The target was a BMC domain-containing protein.

Target sequence: MTQEALGLVETRGLVAAIEAADSMVKAADVTLVGSEKIGSGLVTIMVRGDVGAVKAATEVGAQAAGKLGELVAVHVIPRPHGDVEKILPQA

Starting nanobody (VHH), numbered sequentially along the chain: QVQLQESGGGLVQAGGSLRLSCAASGNIDENWFEGWYRQAPGKEREFVAGIFREGTWYADSVKGRFTISRDNAKNTVYLQMNSLKPEDTAVYYCAATDVLTLVDYWGQGTQVTVSS

Modelled complex:
Amino acid sequence: MTQEALGLVETRGLVAAIEAADSMVKAADVTLVGSEKIGSGLVTIMVRGDVGAVKAATEVGAQAAGKLGELVAVHVIPRPHGDVEKILPQA
Amino acid sequence: QVQLQESGGGLVQAGGSLRLSCAASGNIDENWFEGWYRQAPGKEREFVAGIFREGTWYADSVKGRFTISRDNAKNTVYLQMNSLKPEDTAVYYCAATDVLTLVDYWGQGTQVTVSS
């Protein structure tokens, strides 16, 4: 199915963000969309996939990030509006 | 509304096994992510295992030892815990998330104590 959820994990610290991203894609069948460095050390990791996989990935990613740095936010958008693509990172 | 009731906690020796149950009242269907979390004293609550439709997921610390499953007829989710270690000592919570609304429901928690 082409309808995909969006998962977001935001950390303070790039090392924590990289660990979160790695853990998320290993734990569930999700695609890493990319990352965004926001400033002040904040990094947001974004994944897509089936909503169950995205929910599980964000749970695992948040746990991984918390061990190495500061976990700032975790969120799942089950059915993002099509226009959300406009603000996601470009590869 | 959904209410969750954990059962099956207790005291068990290291190396032993325990089965937790989470019975749900209310309408839970295929669009609900159900999971187990745990919180040891002085630590943040952590994800243990989750189930959604045909998929299951586990924290690294429990992979190969714990198994999550669901009995749809009984509206109950189970966590089979094998090869228990003292580090598994915690209050275990079940949770259910309606993935369409992202509303979370939590149980009251059940204590698991693993003695060495």

Every structure and every effect on binding described here came from computational prediction, not from measurement.

The first step swapped Phe33→Ile in the binder's CDR1 and Ala59→Val in CDR2. Predicted affinity fell sharply, and the starting nanobody remained the working design. Phe33 had rested on Gly52, Lys55 and Ala56 of a target helix, while Ala59 only grazed the target's Gln63. The variant could not be placed reliably. A branched isoleucine may cover such small helix residues less well than a flat ring does.

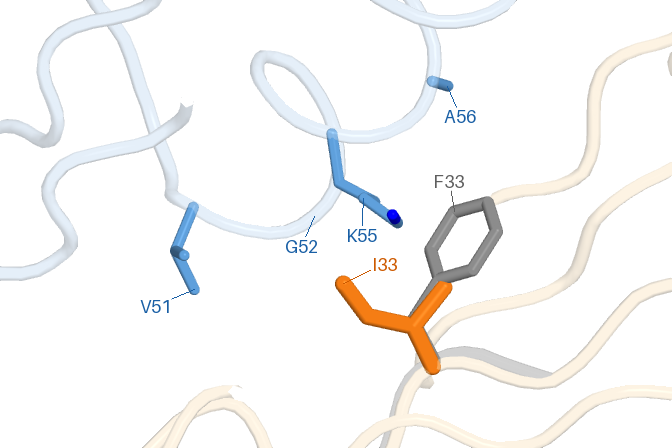
Phe33→Ile overlaid on the earlier pose near target Gly52, Lys55 and Ala56, with the old side chain gray, the new one orange and target residues blue. Each close-up shows one of several predicted models, with close polar atoms joined by dashes; some don't hold up in repeat predictions, and the text doesn't count them.

Step 2 paired Trp32→Tyr in CDR1 with Leu102→Trp in CDR3. The pair was expected to enhance affinity, and both swaps entered the working design. Leu102 had touched only the target's Pro78, whereas the larger tryptophan also reached Val51, Lys55 and Val76. That wider nonpolar coverage was the likelier source of the gain, since neither residue at position 32 made lasting contact.

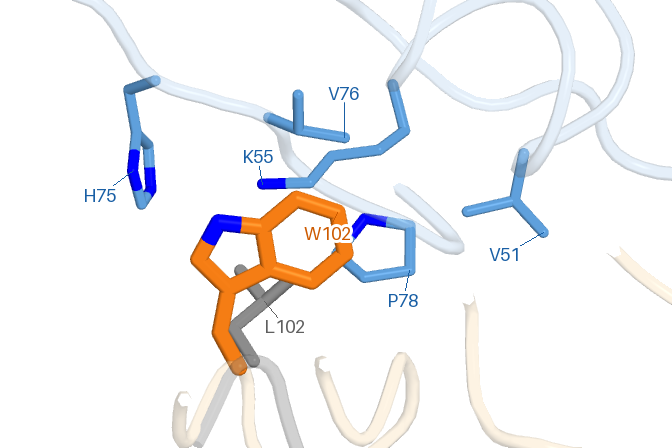
Leu102→Trp beside target Val51, Lys55, Val76 and Pro78.

Phe33→Tyr and Val99→Glu followed in step 3 and were predicted to be severely damaging, so neither was kept. No dependable pose emerged. The binder's Val99, in CDR3, had leaned on the target's Val51, a poor partner for a charged carboxylate, and tyrosine added a hydroxyl to the ring lying on the helix. Either could have been costly.

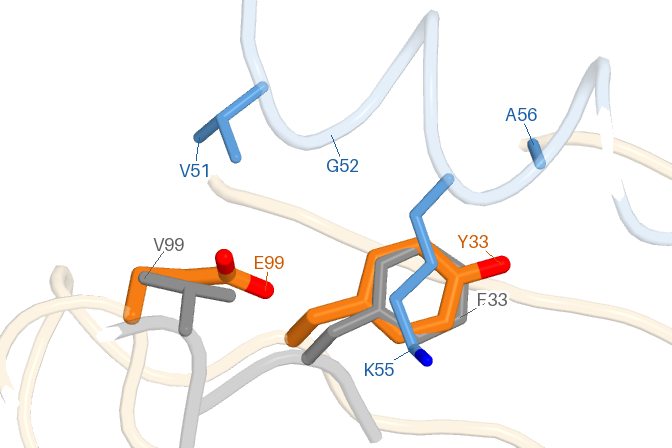
Phe33→Tyr and Val99→Glu with target Val51, Gly52, Lys55 and Ala56.

Step 4, Trp57→Arg in CDR2 with Val103→Ile in CDR3, was far inferior by the score and was discarded. Trp57 had covered the target's Ala28, Gly52, Ala53 and Ala56, while Val103 had no regular partner. The variant's binding position was uncertain, plausibly because a flexible, charged arginine could not replace a broad ring on this nonpolar patch.

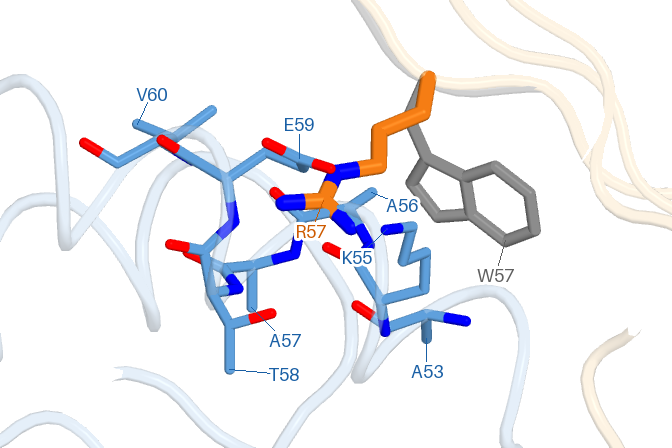
Trp57→Arg overlaid on the earlier pose near target Ala53 and Ala56.

With Val99→Leu and Trp102→Met in step 5, predicted affinity rose, and both were carried forward. Leucine kept the contact with the target's Val51 and extended to Lys55. Methionine retained Val76 and Pro78 but gave up Val51 and Lys55. The two CDR3 side chains thus divided the surface that tryptophan had spanned, perhaps with a closer fit.

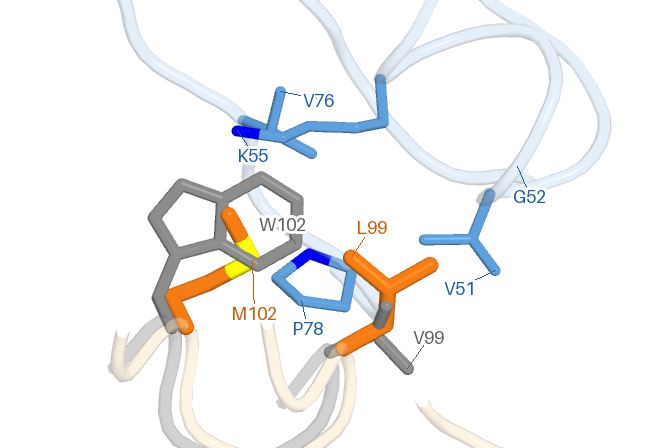
Val99→Leu and Trp102→Met against target Val51, Lys55, Val76 and Pro78.

Step 6 tried Phe33→Pro and Ala59→Thr. These were expected to reduce affinity greatly and were dropped. The binder's Ala59 had no persistent contact by this point, but proline removed the ring from the target's Gly52, Lys55 and Ala56 and may also have strained the CDR1 backbone. The resulting pose was unreliable.

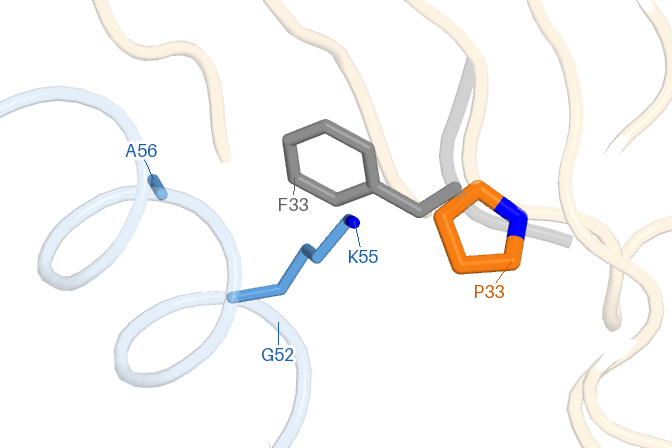
Phe33→Pro overlaid on the earlier pose near target Gly52, Lys55 and Ala56.

Phe33→Trp and the CDR3 swap Thr97→Arg made up step 7. Predicted affinity dropped steeply, leaving the working design as it was. Both original residues had touched the target's Lys55. Arginine would bring a like charge toward that lysine, and tryptophan might crowd the helix, but without a trustworthy pose neither explanation could be checked.

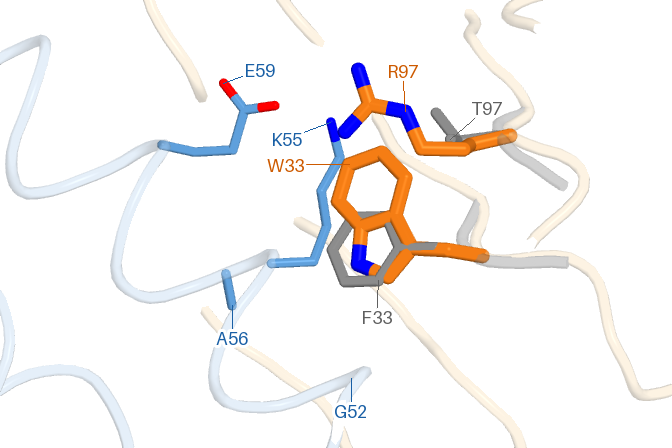
Phe33→Trp and Thr97→Arg overlaid on the earlier pose near target Gly52, Lys55, Ala56 and Glu59.

In step 8, Phe33→Met with Thr97→Val was also predicted to be highly damaging and was set aside. The complex could not be modelled with confidence. Both replacements were nonpolar, which suggested that hydrophobicity alone was insufficient around the target's Lys55: the phenyl ring's shape, the threonine hydroxyl or both may have mattered.

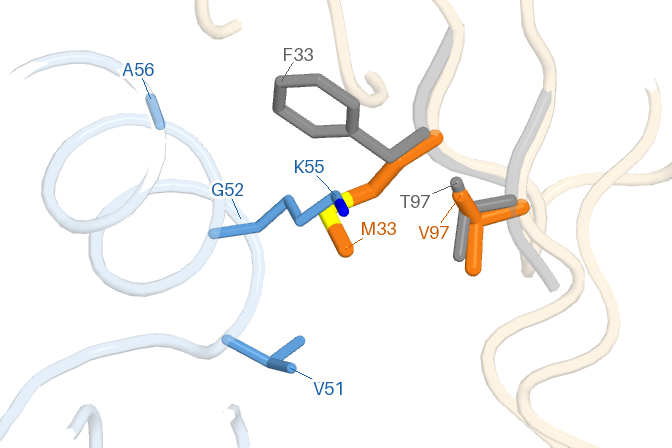
Phe33→Met and Thr97→Val overlaid on the earlier pose near target Gly52, Lys55 and Ala56.

Step 9 made two CDR2 swaps, Phe52→His and Ala59→Gly. The combination was predicted to be advantageous and became the working design. The smaller, more polar histidine stayed on the target's Gly52 but lost phenylalanine's contact with Val51. Position 59 remained without a stable partner, and the binder's framework Glu46 lost its hydrogen bond to the target's Gln63. These contact changes did not explain the gain.

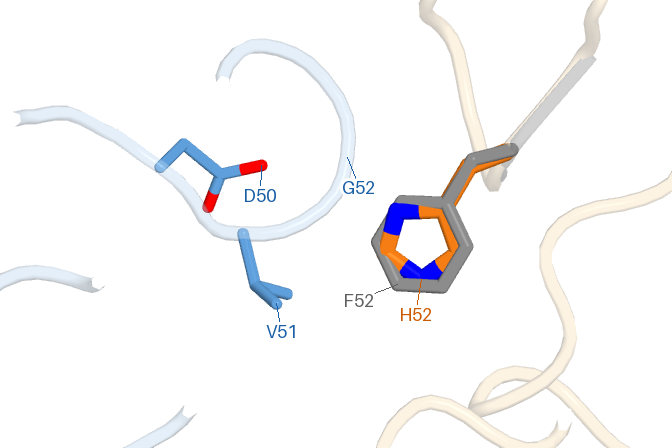
Phe52→His beside target Asp50, Val51 and Gly52.

Step 10 combined Phe33→Tyr with Met102→Ala and was markedly inferior by the score, so it was not retained. Tyrosine touched the same target residues as phenylalanine, but alanine was too short to maintain contact with Val76 and Pro78. That lost packing was the visible cost, although the added hydroxyl could have contributed.

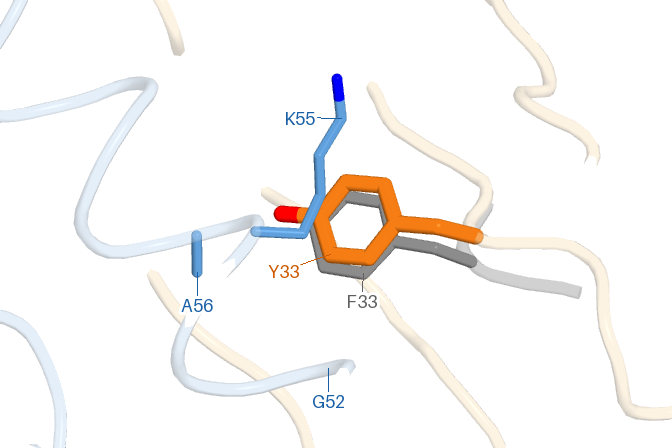
Phe33→Tyr against target Gly52, Lys55 and Ala56.

For Leu99→Trp and Met102→Tyr in step 11, predicted affinity fell a long way, and the working design stood. Trp99 spread across the target's Val51, Lys55, Val76 and Pro78, while Tyr102 lay on His75 and Pro78 and no longer reached Val76. The binder's Thr97 lost Lys55. Two bulky rings may have competed for room, outweighing the wider reach of position 99.

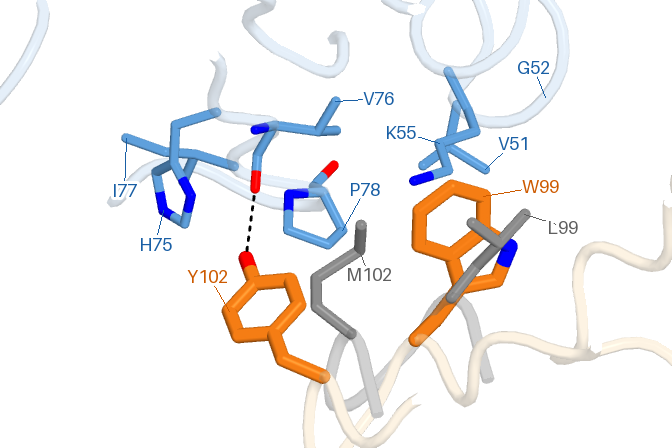
Leu99→Trp and Met102→Tyr with target Val51, Lys55, His75, Val76 and Pro78.

Step 12 brought Phe33→Tyr together with the reversion His52→Phe. This was expected to reduce affinity substantially and was rejected. Tyr33 preserved the helix contacts and Phe52 regained the target's Val51, so the contacts offered no explanation. Because Phe52 had served in earlier working designs, suspicion fell mainly on the tyrosine hydroxyl, which may be awkward to bury there.

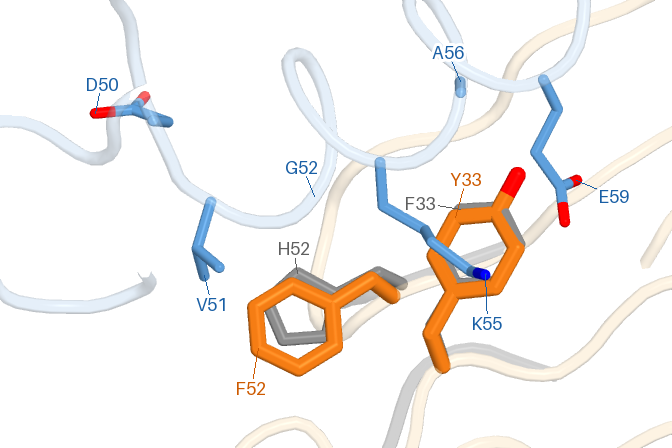
Phe33→Tyr and His52→Phe near target Val51, Gly52, Lys55 and Ala56.

Phe33→Glu and Leu99→Phe, in step 13, were predicted to be very damaging and went no further. The variant had no well-defined pose. Glutamate might in principle pair with the target's Lys55, but it would put a charge where the ring had covered Gly52 and Ala56. The effect of a larger side chain beside the target's Val51 could not be separated from this.

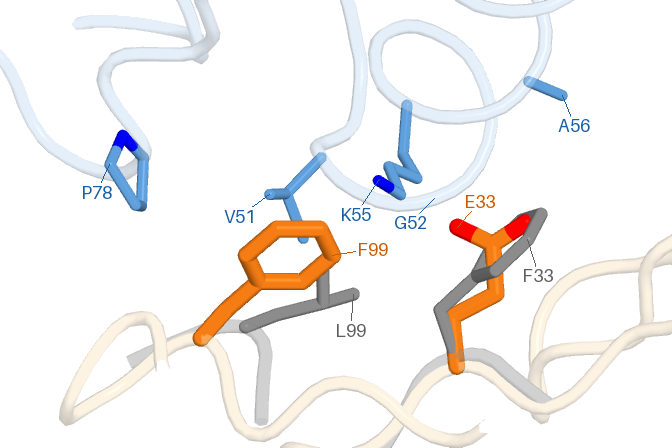
Phe33→Glu and Leu99→Phe overlaid on the earlier pose near target Val51, Gly52, Lys55 and Ala56.

Step 14 tested Trp57→Arg with Leu99→Val. Predicted affinity plunged, and neither swap was adopted. Again the binder could not be positioned reliably. Valine had been compatible with a defined pose in earlier designs, so the more probable cause was the loss of tryptophan from the target's alanine-rich patch.

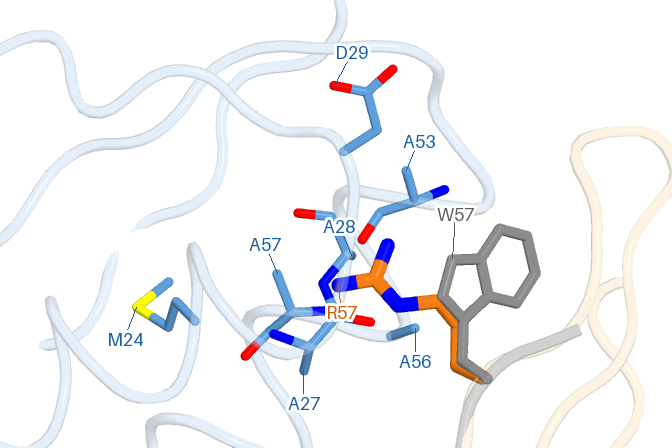
Trp57→Arg overlaid on the earlier pose near target Ala28, Ala53 and Ala56.

Step 15 introduced Thr97→Asp and Leu99→Lys. The variant was much inferior by the score and was abandoned. Asp97 formed a salt bridge with the target's Lys55, but Lys99 left Val51 and Lys55 and only brushed Pro78. CDR3 appeared to rearrange: its Leu100 and Thr101 picked up the target's Val51 and His75, respectively, while Met102 lost Val76 and Pro78. The new ion pair apparently could not offset the disrupted nonpolar packing.

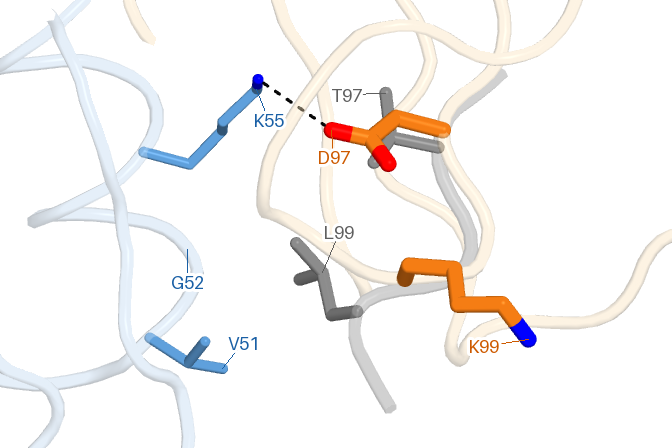
Thr97→Asp and Leu99→Lys near target Val51, Gly52 and Lys55.

The swaps of step 16, Phe33→Gln and His52→Pro, were expected to reduce affinity heavily and were left out. Both removed aromatic rings from the target's Gly52, and no convincing pose remained. Glycine has no side chain and leaves the helix backbone exposed, a surface that a flat ring probably covers better than glutamine or proline.

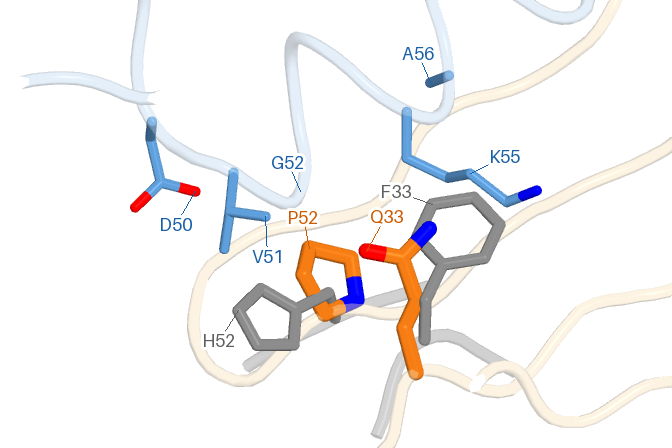
Phe33→Gln and His52→Pro overlaid on the earlier pose near target Val51, Gly52, Lys55 and Ala56.

In step 17, Leu99→Tyr with Met102→Gly sent predicted affinity far down, and the working design was unchanged. Tyr99 held the target's Val51 and Lys55, reached Pro78 and hydrogen-bonded to the backbone of Val51. Gly102, however, made no sustained contact, leaving Val76 without its partner. As with alanine there, losing the long side chain seemed the likely cost, and glycine may also have loosened the loop.

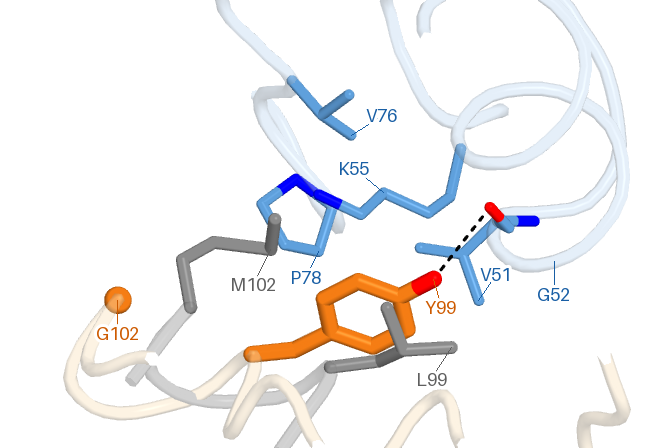
Leu99→Tyr and Met102→Gly with target Val51, Lys55, Val76 and Pro78.

Step 18 swapped Trp57→Asn and, in CDR3, Leu100→Lys. The pair was predicted to be strongly damaging and was not taken up. Asparagine hydrogen-bonded to the backbone of the target's Ala27, but of tryptophan's partners it kept only Ala56. The binder's Phe33 also lost Gly52. Position 100 merely skimmed Pro78 before and after, which pointed to the lost tryptophan surface as the main cause.

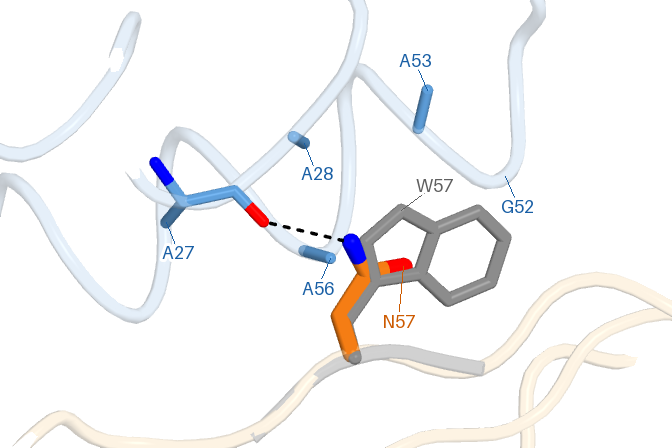
Trp57→Asn beside target Ala27, Ala28, Gly52, Ala53 and Ala56.

Phe33→Tyr with Thr97→Ile, in step 19, was far inferior by the score and was not kept. Both positions had bordered the target's Lys55, and the variant's pose was indeterminate. The tyrosine hydroxyl was again a suspect, as was a larger, wholly nonpolar residue in place of threonine.

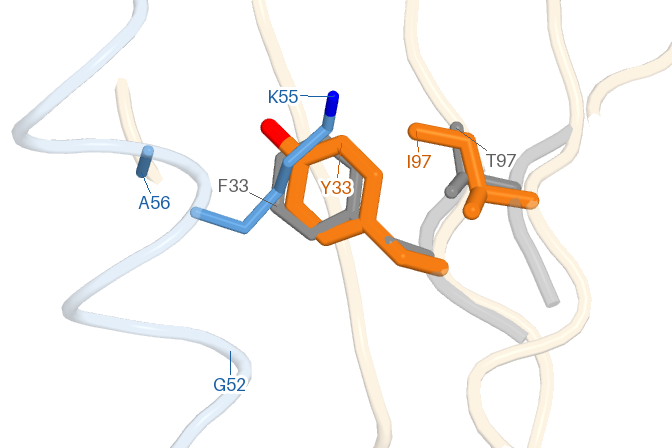
Phe33→Tyr and Thr97→Ile overlaid on the earlier pose near target Gly52, Lys55 and Ala56.

The best design overall was the one from step 9, carrying Trp32→Tyr, Phe52→His, Ala59→Gly, Val99→Leu and Leu102→Met. It was far superior to the start by the score, and its interface was predicted with confidence.

Final sequence: QVQLQESGGGLVQAGGSLRLSCAASGNIDENYFEGWYRQAPGKEREFVAGIHREGTWYGDSVKGRFTISRDNAKNTVYLQMNSLKPEDTAVYYCAATDLLTMVDYWGQGTQVTVSS

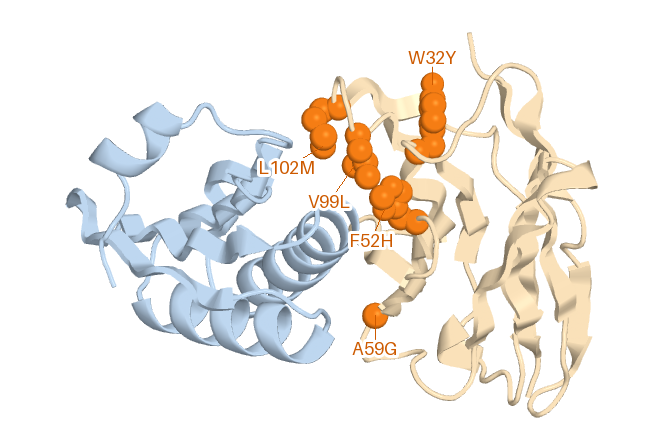
The final complex, with the target pale blue, the binder pale orange and side chains that differ from the start as orange spheres.

The predictions favored flat aromatic side chains over the target's glycine- and alanine-rich helix face: binder Phe33 on Gly52, Lys55 and Ala56, and Trp57 on Ala28, Gly52, Ala53 and Ala56. Every variant that replaced either fared much worse, even with tyrosine at 33, although each also carried a second swap. Histidine at binder position 52, gained together with Gly59, supplied another ring on the target's Gly52.

In CDR3, the predictions favored the small Thr97 beside the target's Lys55 and medium-sized nonpolar residues further along, with Leu99 on Val51 and Lys55 and Met102 on Val76 and Pro78. The binder's framework, never varied, completed the interface: Tyr37 hydrogen-bonded to the target's Glu59, Phe47 lay against Glu59 and Val60 with a backbone hydrogen bond to Gln63, and Glu46 touched Gln63.

The predictions disfavored variants with a charge at binder positions 33, 57, 97 or 99, with alanine or glycine at 102, or with large rings at both 99 and 102. They also argued against giving up nonpolar packing in exchange for a single hydrogen bond or salt bridge.